Fitting an antibody to a CENP-V/GFA domain

The binder covers a patch of loops, strands and short helices on a CENP-V/GFA domain-containing protein from Alphaproteobacteria. All structures and binding effects here come from computation; none has been measured in a laboratory.

Target: MPKRKTFTGGCLCGNITFRVEGPPVWPHYCSCSMCQKWSGAPAMGWVDFPLAGLAWTRGTPKLVRTPQKSQRGFCPDCGSGLFAQDDGSDTICLTIGVIDQKNSLVPESHSYRGKAPKWLCLAVPEPKSDA

Starting antibody Fv: VH: EVQLQESGPSLVKPSQTLSLTCSVTGDSIALYKVSWIRKFPGNKLEYMGYINHTGSTDYHPSLKSRISITRDTSKNQYYLQLNSVTTEDTATYYCARFLSQYWGQGTSVTVSS VL: DIVLTQSPATLSVTPGDSVSLSCRASQSENGKFHWYQQKSHESPRLLIKYPTIRASGIPSRFSGSGSGTDFTLSINSVETEDFGMYFCQQTDGGMATFGGGTKLEIK

This is the structural model for those sequences.
């Protein structure tokens, strides 16, 4: 069988939906201050996809500029955070929670773990940690 | 299998324009970003710039006034042009797709009288 | 602009030794930090991606650690094929920056 990987998802209210062709790259957690303030959670889950494989199948996100030459997209109707993107990138970084196939997107690392609240108990599943 | 291959002159005179080609086989270039990197004789790497899948470019600030990266999707090729070269532009030049880690083998260019 | 400072510039070792190479970023990391190896007359080869994840086909004696601005590449029990140049790299706004390199050479 072809190894084409198709992922789908959308915002809470359904006004924005998407399809993206794989492969997924670097599923991970992030606890930087921007991720915490943007989501209201102690960590966000992220995964990159090739930008060329992305199609917005309903609506399009509203954009906001963010520090470090980047932007984030969200649904202006329900507030769902959908993606981050560095300027000039040929990938798009989607939030794992809006992806229908999220169970297959196993986090590989946790960026800025030391910035998370001390009570956060979030493990990166093993494969061998090299850190 | 995707392969990238750099080609062009191995010797260029100062003040002339260096023109290099990156030929891609095994995949269409229309959907991908390619970067140009050079290695100086002292084993220093410099990221020169990119052209992305839309044809948009960005360049290292020190090169902006003299560099151009272009592509021709019908020929499946990328091009690097560096104007007004000096002996400090002597290097091995690479094209690369970082996302999937495809690199050309490199082409050595000497700038001398 | 991000500046990556690698140290030491040269590291002379005997095969079998374990070593650590350092890279310091001038700005806080964004997770898009990588390590490359380059041997003479070869193209750069990705070793470690997203500071801690070994690239496909890379031996387990290579490992990466660090966060923020300080990163380390470790090689346990250096083998003769490991001698060469090592570069750190970080992406900033779609552009990349390489460190100045560390030469790993036989003592």
């Amino acid at each position: 069988m072809p190894k084409r990987k198709t992922f789908t998802g959308g915002c809470l209210c359904g006004n924005i939906t998407f399809r993206v062709e794989g492969p997924p790259v670097w599923p991970h957690y992030c606890s930087c201050s921007m991720c915490q303030k943007w989501s209201g959670a102690p960590a966000m889950g992220w995964v990159d996809f090739p930008l060329a494989g992305l199609a917005w199948t309903r609506g399009t996100p509203k954009l906001v500029r963010t520090p470090q030459k980047s932007q984030r997209g969200f649904c202006p109707d329900c507030g769902s955070g959908l993606f981050a993107q560095d300027d000039g990138s040929d990938t798009i970084c989607l939030t794992i929670g809006v992806i229908d196939q999220k169970n297959s997107l196993v986090p590989e690392s946790h960026s800025y773990r030391g910035k998370a609240p001390k009570w956060l108990c979030l493990a990166v599943p093993e494969p061998k940690s090299d850190a | 299998e995707v392969q990238l291959q750099e080609s062009g002159p191995s010797l260029v005179k100062p003040s002339q324009t260096l023109s290099l080609t990156c030929s891609v086989t095994g995949d269409s270039i229309a959907l991908y970003k390619v970067s140009w990197i050079r290695k100086f004789p002292g084993n220093k790497l410099e990221y020169m710039g990119y052209i992305n899948h839309t044809g948009s470019t960005d360049y290292h600030p020190s090169l902006k006034s003299r560099i151009s990266i272009t592509r021709d999707t019908s020929k499946n090729q990328y091009y690097l042009q560096l104007n007004s070269v000096t002996t400090e532009d002597t290097a091995t030049y690479y094209c690369a797709r970082f996302l999937s880690q495809y690199w050309g083998q490199g082409t050595s260019v000497t700038v001398s009288s | 602009d991000i500046v990556l400072t690698q140290s030491p510039a040269t590291l002379s070792v005997t095969p079998g030794d374990s070593v650590s190479l350092s890279c310091r970023a001038s700005q806080s990391e964004n997770g898009k930090f990588h390590w490359y190896q380059q041997k003479s007359h070869e193209s750069p080869r990705l070793l470690i991606k997203y500071p801690t994840i070994r690239a496909s086909g890379i031996p387990s004696r290579f490992s990466g650690s660090g966060s923020g601005t300080d990163f380390t590449l470790s090689i346990n029990s250096v083998e003769t094929e490991d001698f060469g140049m090592y570069f750190c790299q970080q992406t900033d706004g779609g552009m990349a920056t390489f460190g100045g390199g560390t030469k790993l050479e036989i003592k």

The patch includes an acidic stretch from Asp86 to Asp90, along with Lys69 and the aromatic Trp26 and Tyr112. H: and L: mark the binder's heavy and light chains, each numbered sequentially; unprefixed residues are the target's. Each mutant is built on, and compared with, the best design so far.

The first mutant is H:K33T + L:G31P + L:G93F. H:Lys33, in CDR-H1, lies against Asp90 and hydrogen-bonds to it through its backbone; the glycines, in CDR-L1 and CDR-L3, only graze the target. Is this beneficial, detrimental or neutral?

Prediction: Strongly beneficial, and all three are kept. The binder shifts. H:Thr33 retains the Asp90 contacts, meets Gly88 and hydrogen-bonds to the Ser89 backbone. L:Pro31 rests on Trp26, while L:Phe93 reaches Met34 and Gln68 and bonds to Asp86 through its backbone. H:Asp58 gains a salt bridge with Lys69. A closer fit probably helps, but no single substitution can be credited.

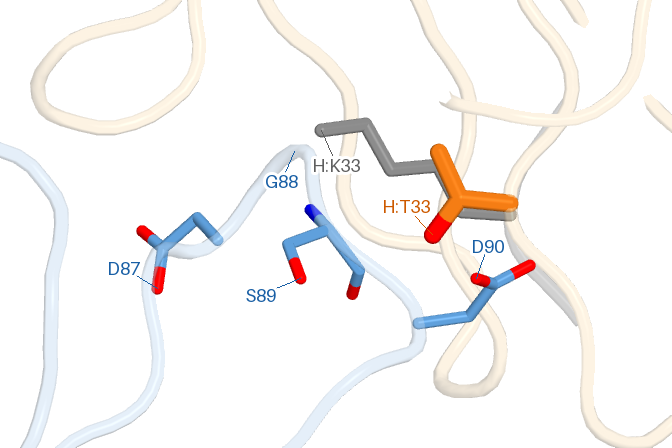
H:K33T beside Asp87 to Asp90, with the old side chain gray, the new one orange and target residues blue. Here and below, any dashes link polar atoms that lie close in one sampled model; the description keeps to bonds found in a majority of the models.

H:Asp58 in CDR-H2 now pairs with Lys69, L:Phe93 lies on Met34 and Gln68, and neighboring L:Gly94 skims Asp86 and Gly88. What happens to binding with H:D58I + L:F93Y + L:G94L?

Prediction: It gets much weaker, with no reliable bound structure. Isoleucine cannot make the salt bridge and leucine may crowd the loop, but the causes cannot be separated.

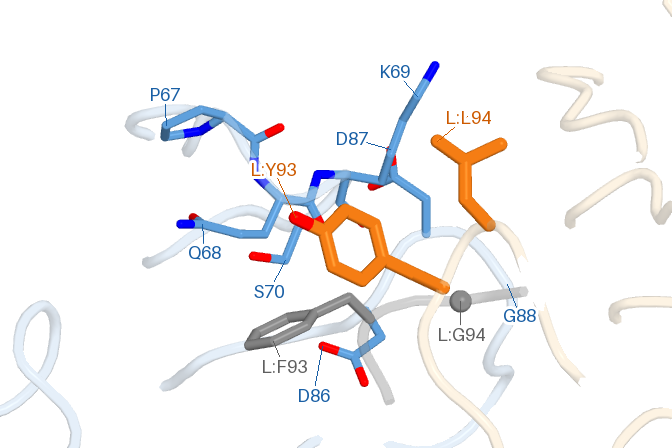
L:F93Y + L:G94L near Pro67 to Ser70 and Asp86 to Gly88.

H:Tyr50, in CDR-H2, rests against Asp87 and Gly88. Briefly, what does H:Y50L do to binding?

Prediction: It impairs it severely, leaving the placement uncertain. A flat ring probably covers this stretch of backbone better than a shorter, branched side chain.

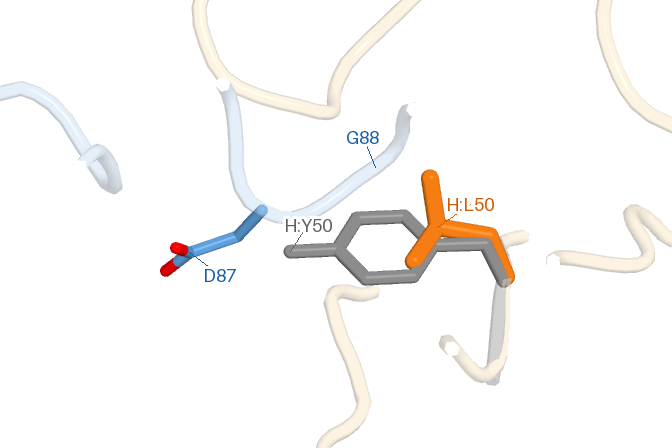
H:Y50L beside Asp87 and Gly88.

H:Leu31, in CDR-H1, only brushes Leu51 and Asp90. True or false: H:L31Y would cost the binder some of its binding.

Prediction: True, a great deal, and no dependable complex emerges. Such light contacts do not explain the loss, though the ring may be too bulky.

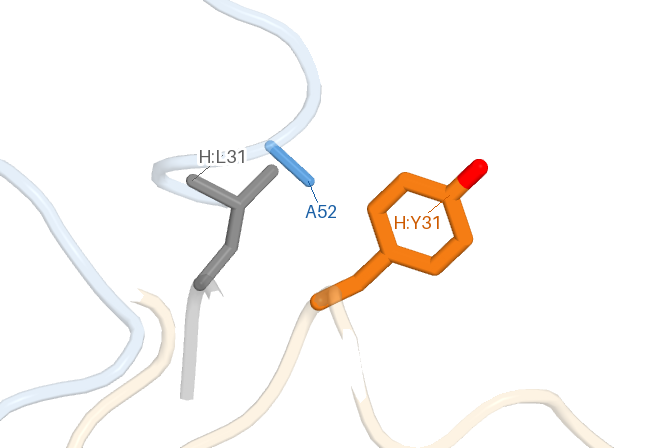
H:L31Y near Ala52.

L:Lys32, in CDR-L1, lies on Trp26 and forms a salt bridge with Asp86. Does binding survive L:K32G intact?

Prediction: No, it weakens sharply, and the binder finds no convincing position. Glycine removes both the charge and the carbon chain that met the ring, and may also loosen the loop.

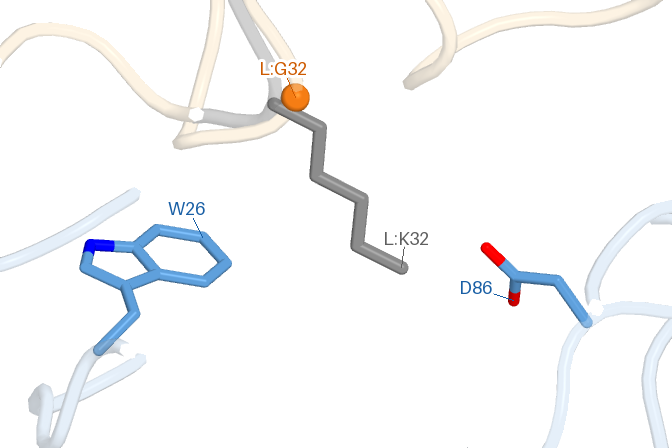
L:K32G with Trp26 and Asp86.

H:Phe98, in CDR-H3, presses against Gly88, Ser89 and Asp90. Which label fits H:F98L: beneficial, detrimental or neutral?

Prediction: Beneficial, and it is carried forward. The leucine has no lasting target contact, but H:Thr33 moves its hydrogen bond from the Ser89 backbone to that of Gly88, and L:Phe93 gains Lys69 and Ser70. The smaller side chain may let its neighbors settle better.

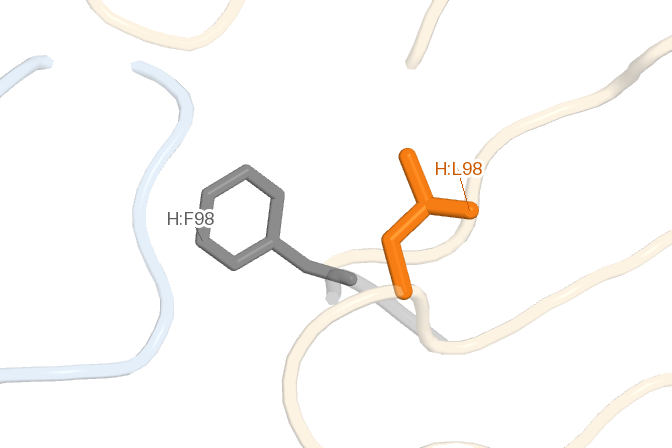
H:F98L, with no target residue close enough to draw.

H:Tyr50 now also hydrogen-bonds to the Gly88 backbone. H:Leu99 in CDR-H3 has no consistent contact, and L:Ser28 in CDR-L1 grazes Tyr112. What happens to binding with H:Y50N + H:L99S + L:S28L?

Prediction: It gets much weaker. The binder shifts, none of the new residues engages steadily, and H:Thr33 loses Gly88. Given H:Y50L, the missing tyrosine is the likeliest cause.

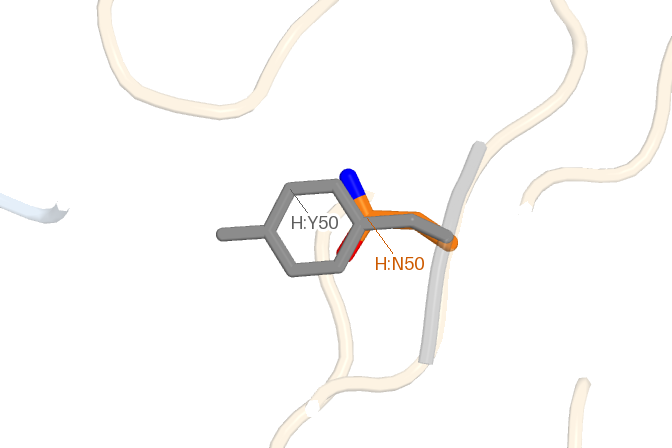
H:Y50N, with no target residue close enough to draw.

L:Gly94 makes only glancing contact with Asp86 and Gly88. Briefly, how does L:G94D affect binding?

Prediction: It impairs it badly, with no trustworthy arrangement. Aspartate brings negative charge toward an acidic stretch; also, any side chain may be too much here, which would fit the leucine mutant too.

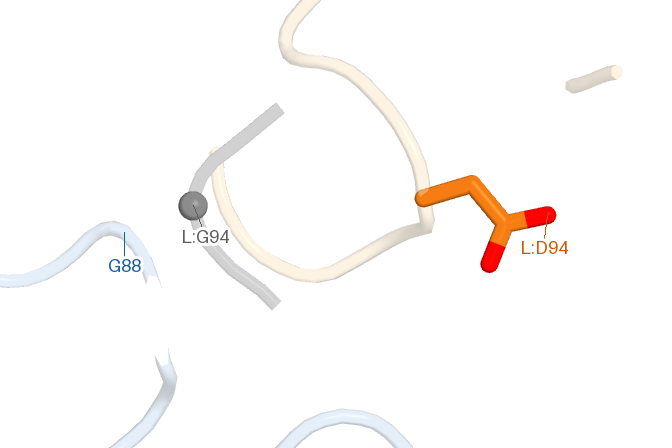
L:G94D beside Gly88.

L:Lys32 bridges to Asp86, and both it and L:Tyr50 of CDR-L2 lie on Trp26. The tyrosine also hydrogen-bonds to Asp48, while L:Phe93 covers Gln68 to Ser70 and Asp86. True or false: L:K32V + L:Y50L + L:F93Y would cost some binding.

Prediction: True, much is lost, and the complex is unresolved. As with L:K32G, the salt bridge cannot form, though the other substitutions may contribute.

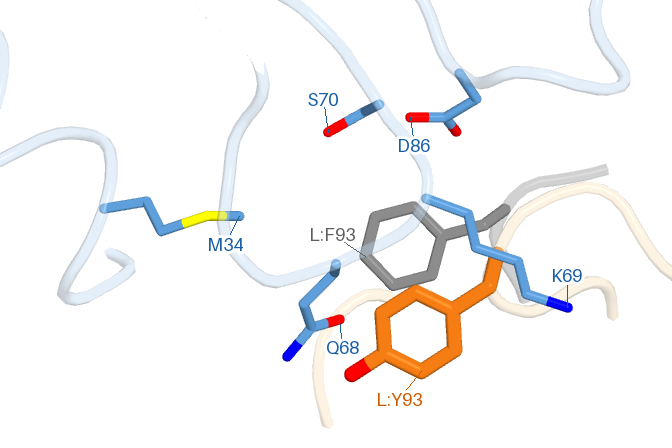
L:F93Y near Met34, Gln68 to Ser70 and Asp86.

In the best design so far, H:Leu31 touches Ala52. Does binding survive H:L31K intact?

Prediction: No, it weakens. Lysine still meets Ala52, but H:Thr33 loses its Gly88 hydrogen bond, L:Pro31 loses Ser111 and L:Phe93 loses Lys69. Together with the tyrosine result, this suggests a preference for something compact and nonpolar.

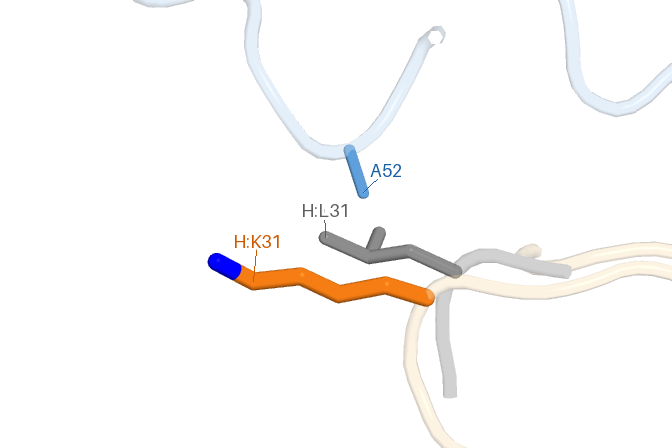
H:L31K beside Ala52.

L:Glu29 in CDR-L1 leans on Tyr112, L:Tyr50 engages Trp26 and Asp48, and L:Phe93 covers Gln68 to Ser70 and Asp86. Is L:E29D + L:Y50F + L:F93S beneficial, detrimental or neutral?

Prediction: Strongly detrimental, with no credible docking. The mutant shortens one side chain, deletes a hydroxyl and removes a ring; any of these could matter.

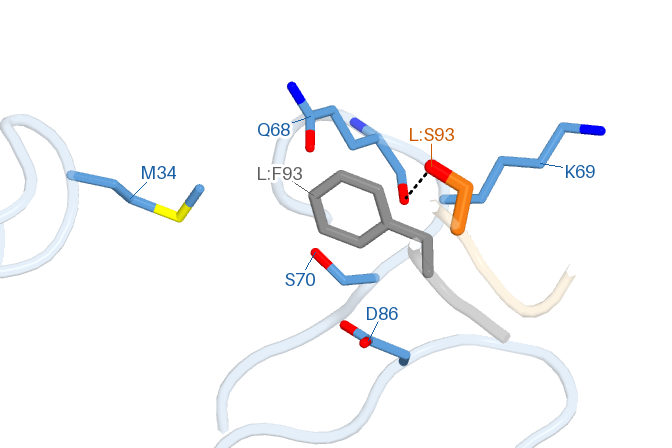
L:F93S near Met34, Gln68 to Ser70 and Asp86.

H:Tyr50 holds Asp87 and Gly88, framework residue L:Lys49 just reaches Val25, and L:Gly94 skims Asp86 and Gly88. What happens to binding with H:Y50T + L:K49S + L:G94H?

Prediction: It gets far weaker, and the binding mode is unclear. Changing either H:Tyr50 or L:Gly94 alone has already been costly, so this says little about L:Lys49.

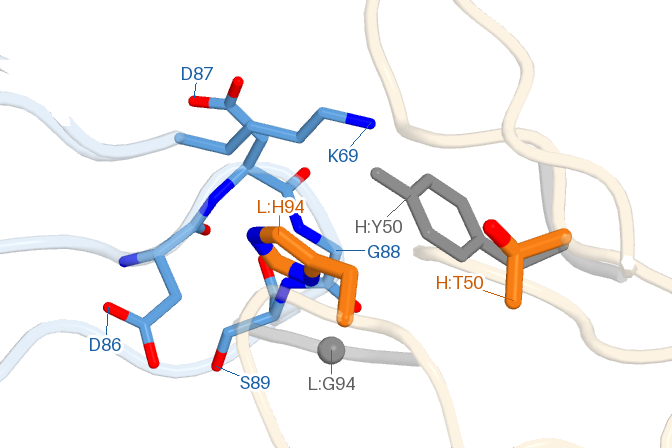
H:Y50T + L:G94H around Lys69 and Asp86 to Ser89.

H:Leu99 still has no consistent partner on the target. Briefly, what does H:L99S alone do to binding?

Prediction: It improves it, and the serine stays. Its small hydroxyl hydrogen-bonds to Asp90, which leucine's side chain cannot do, and this probably explains the gain. L:Phe93 trades Gln68 for Pro67, and the improvement comes despite L:Tyr50 losing its Asp48 bond. The earlier triple mutant evidently hid a useful substitution.

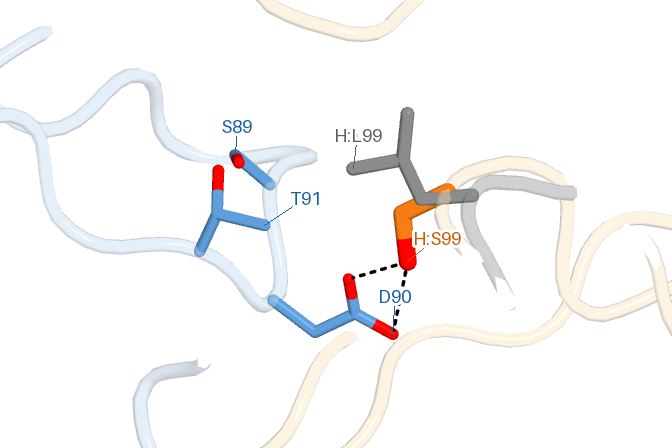
H:L99S beside Ser89, Asp90 and Thr91.

H:Thr33 fits against Gly88 and Asp90 and hydrogen-bonds to both, using its own backbone for Asp90. True or false: H:T33G would cost some binding.

Prediction: True, the loss is large, and no reliable complex remains. Glycine keeps a backbone, so the threonine's hydroxyl and packing probably matter, although added flexibility could also hurt.

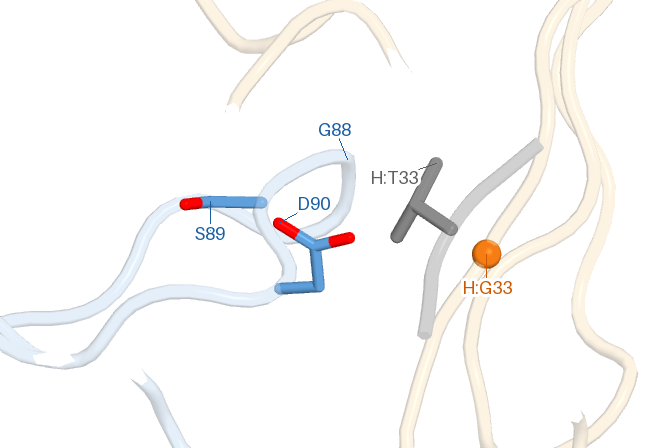
H:T33G beside Gly88, Ser89 and Asp90.

L:Ser28 makes only a faint contact with Tyr112. Does binding survive L:S28D intact?

Prediction: Yes, roughly unchanged, so serine is retained. The aspartate makes no steady contact, suggesting that this position lies at the margin of the interface.

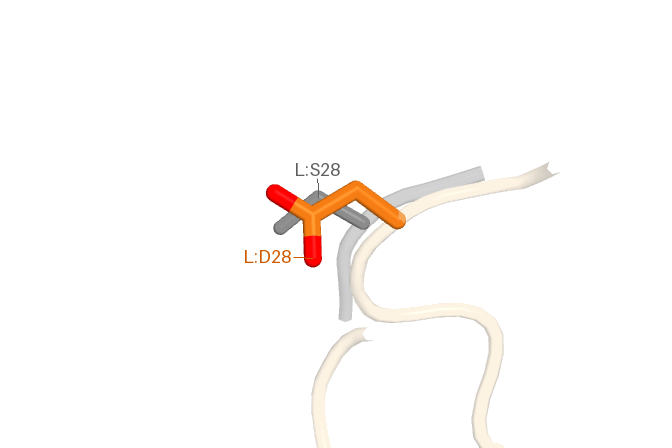
L:S28D, with no target residue close enough to draw.

H:Leu31 touches Ala52, and L:Pro31 lies on Trp26, Ser111 and Tyr112. L:Phe93 covers Pro67, Lys69, Ser70 and Asp86, with a backbone hydrogen bond to Gly88. Which label fits H:L31K + L:P31H + L:F93G: beneficial, detrimental or neutral?

Prediction: Detrimental. Lysine keeps Ala52, histidine keeps Trp26 and Ser111 but misses Tyr112, and glycine only grazes the target. Lost packing may contribute, but H:L31K was unfavorable by itself, so the others' share is unknown.

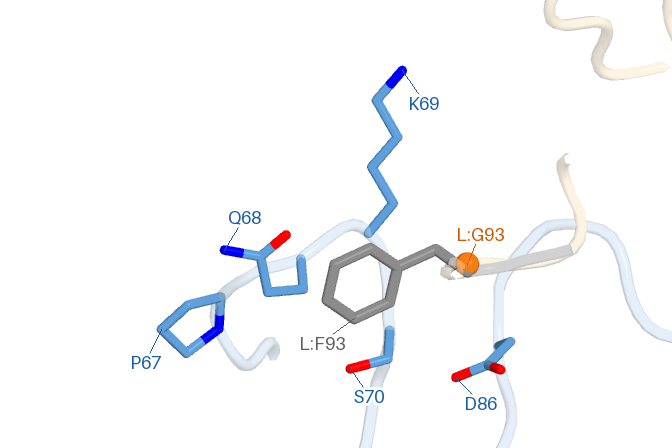
L:F93G near Pro67 to Ser70 and Asp86.

H:Leu31 remains against Ala52. What happens to binding with H:L31P?

Prediction: Very little, and leucine stays. Proline also contacts Ala52, consistent with a compact nonpolar residue being sufficient.

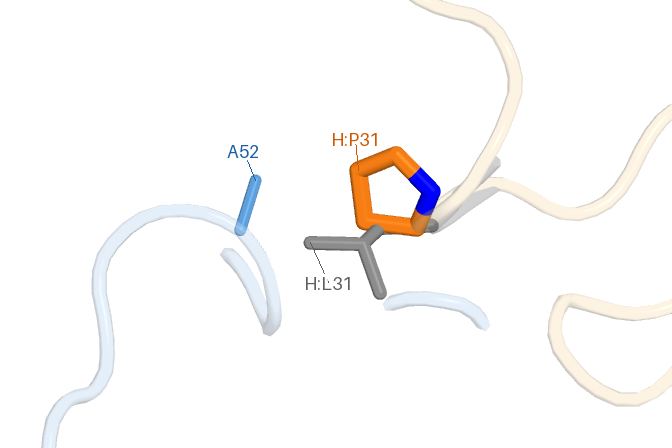
H:L31P beside Ala52.

The best design overall carries H:K33T + H:F98L + H:L99S + L:G31P + L:G93F. It is predicted to bind far better than the starting antibody, with a confidently modelled interface.

Final design: VH: EVQLQESGPSLVKPSQTLSLTCSVTGDSIALYTVSWIRKFPGNKLEYMGYINHTGSTDYHPSLKSRISITRDTSKNQYYLQLNSVTTEDTATYYCARLSSQYWGQGTSVTVSS VL: DIVLTQSPATLSVTPGDSVSLSCRASQSENPKFHWYQQKSHESPRLLIKYPTIRASGIPSRFSGSGSGTDFTLSINSVETEDFGMYFCQQTDFGMATFGGGTKLEIK

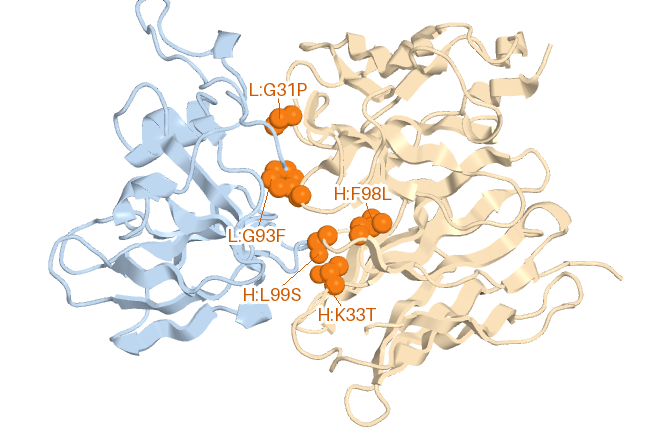
The final complex, with the target pale blue, the binder pale orange and side chains that differ from the start as orange spheres.

The predictions favor a binder built around the target's Asp86 to Asp90 stretch: lysine at L:32 for Asp86, tyrosine at H:50 over Asp87 and Gly88, and small hydroxyl-bearing residues at H:33 and H:99 for Gly88 and Asp90. Leucine is preferred to phenylalanine at H:98, and leucine or proline suits H:31 beside Ala52.

The favored design also has proline at L:31 and tyrosine at L:50 against Trp26, glutamate at L:29 against Tyr112, phenylalanine at L:93 along Pro67 to Ser70, and aspartate at H:58 for Lys69, though none of these is tested alone. The predictions argue against replacing L:Gly94, putting tyrosine or lysine at H:31, and trimming the side chains of H:Thr33, H:Tyr50 or L:Lys32.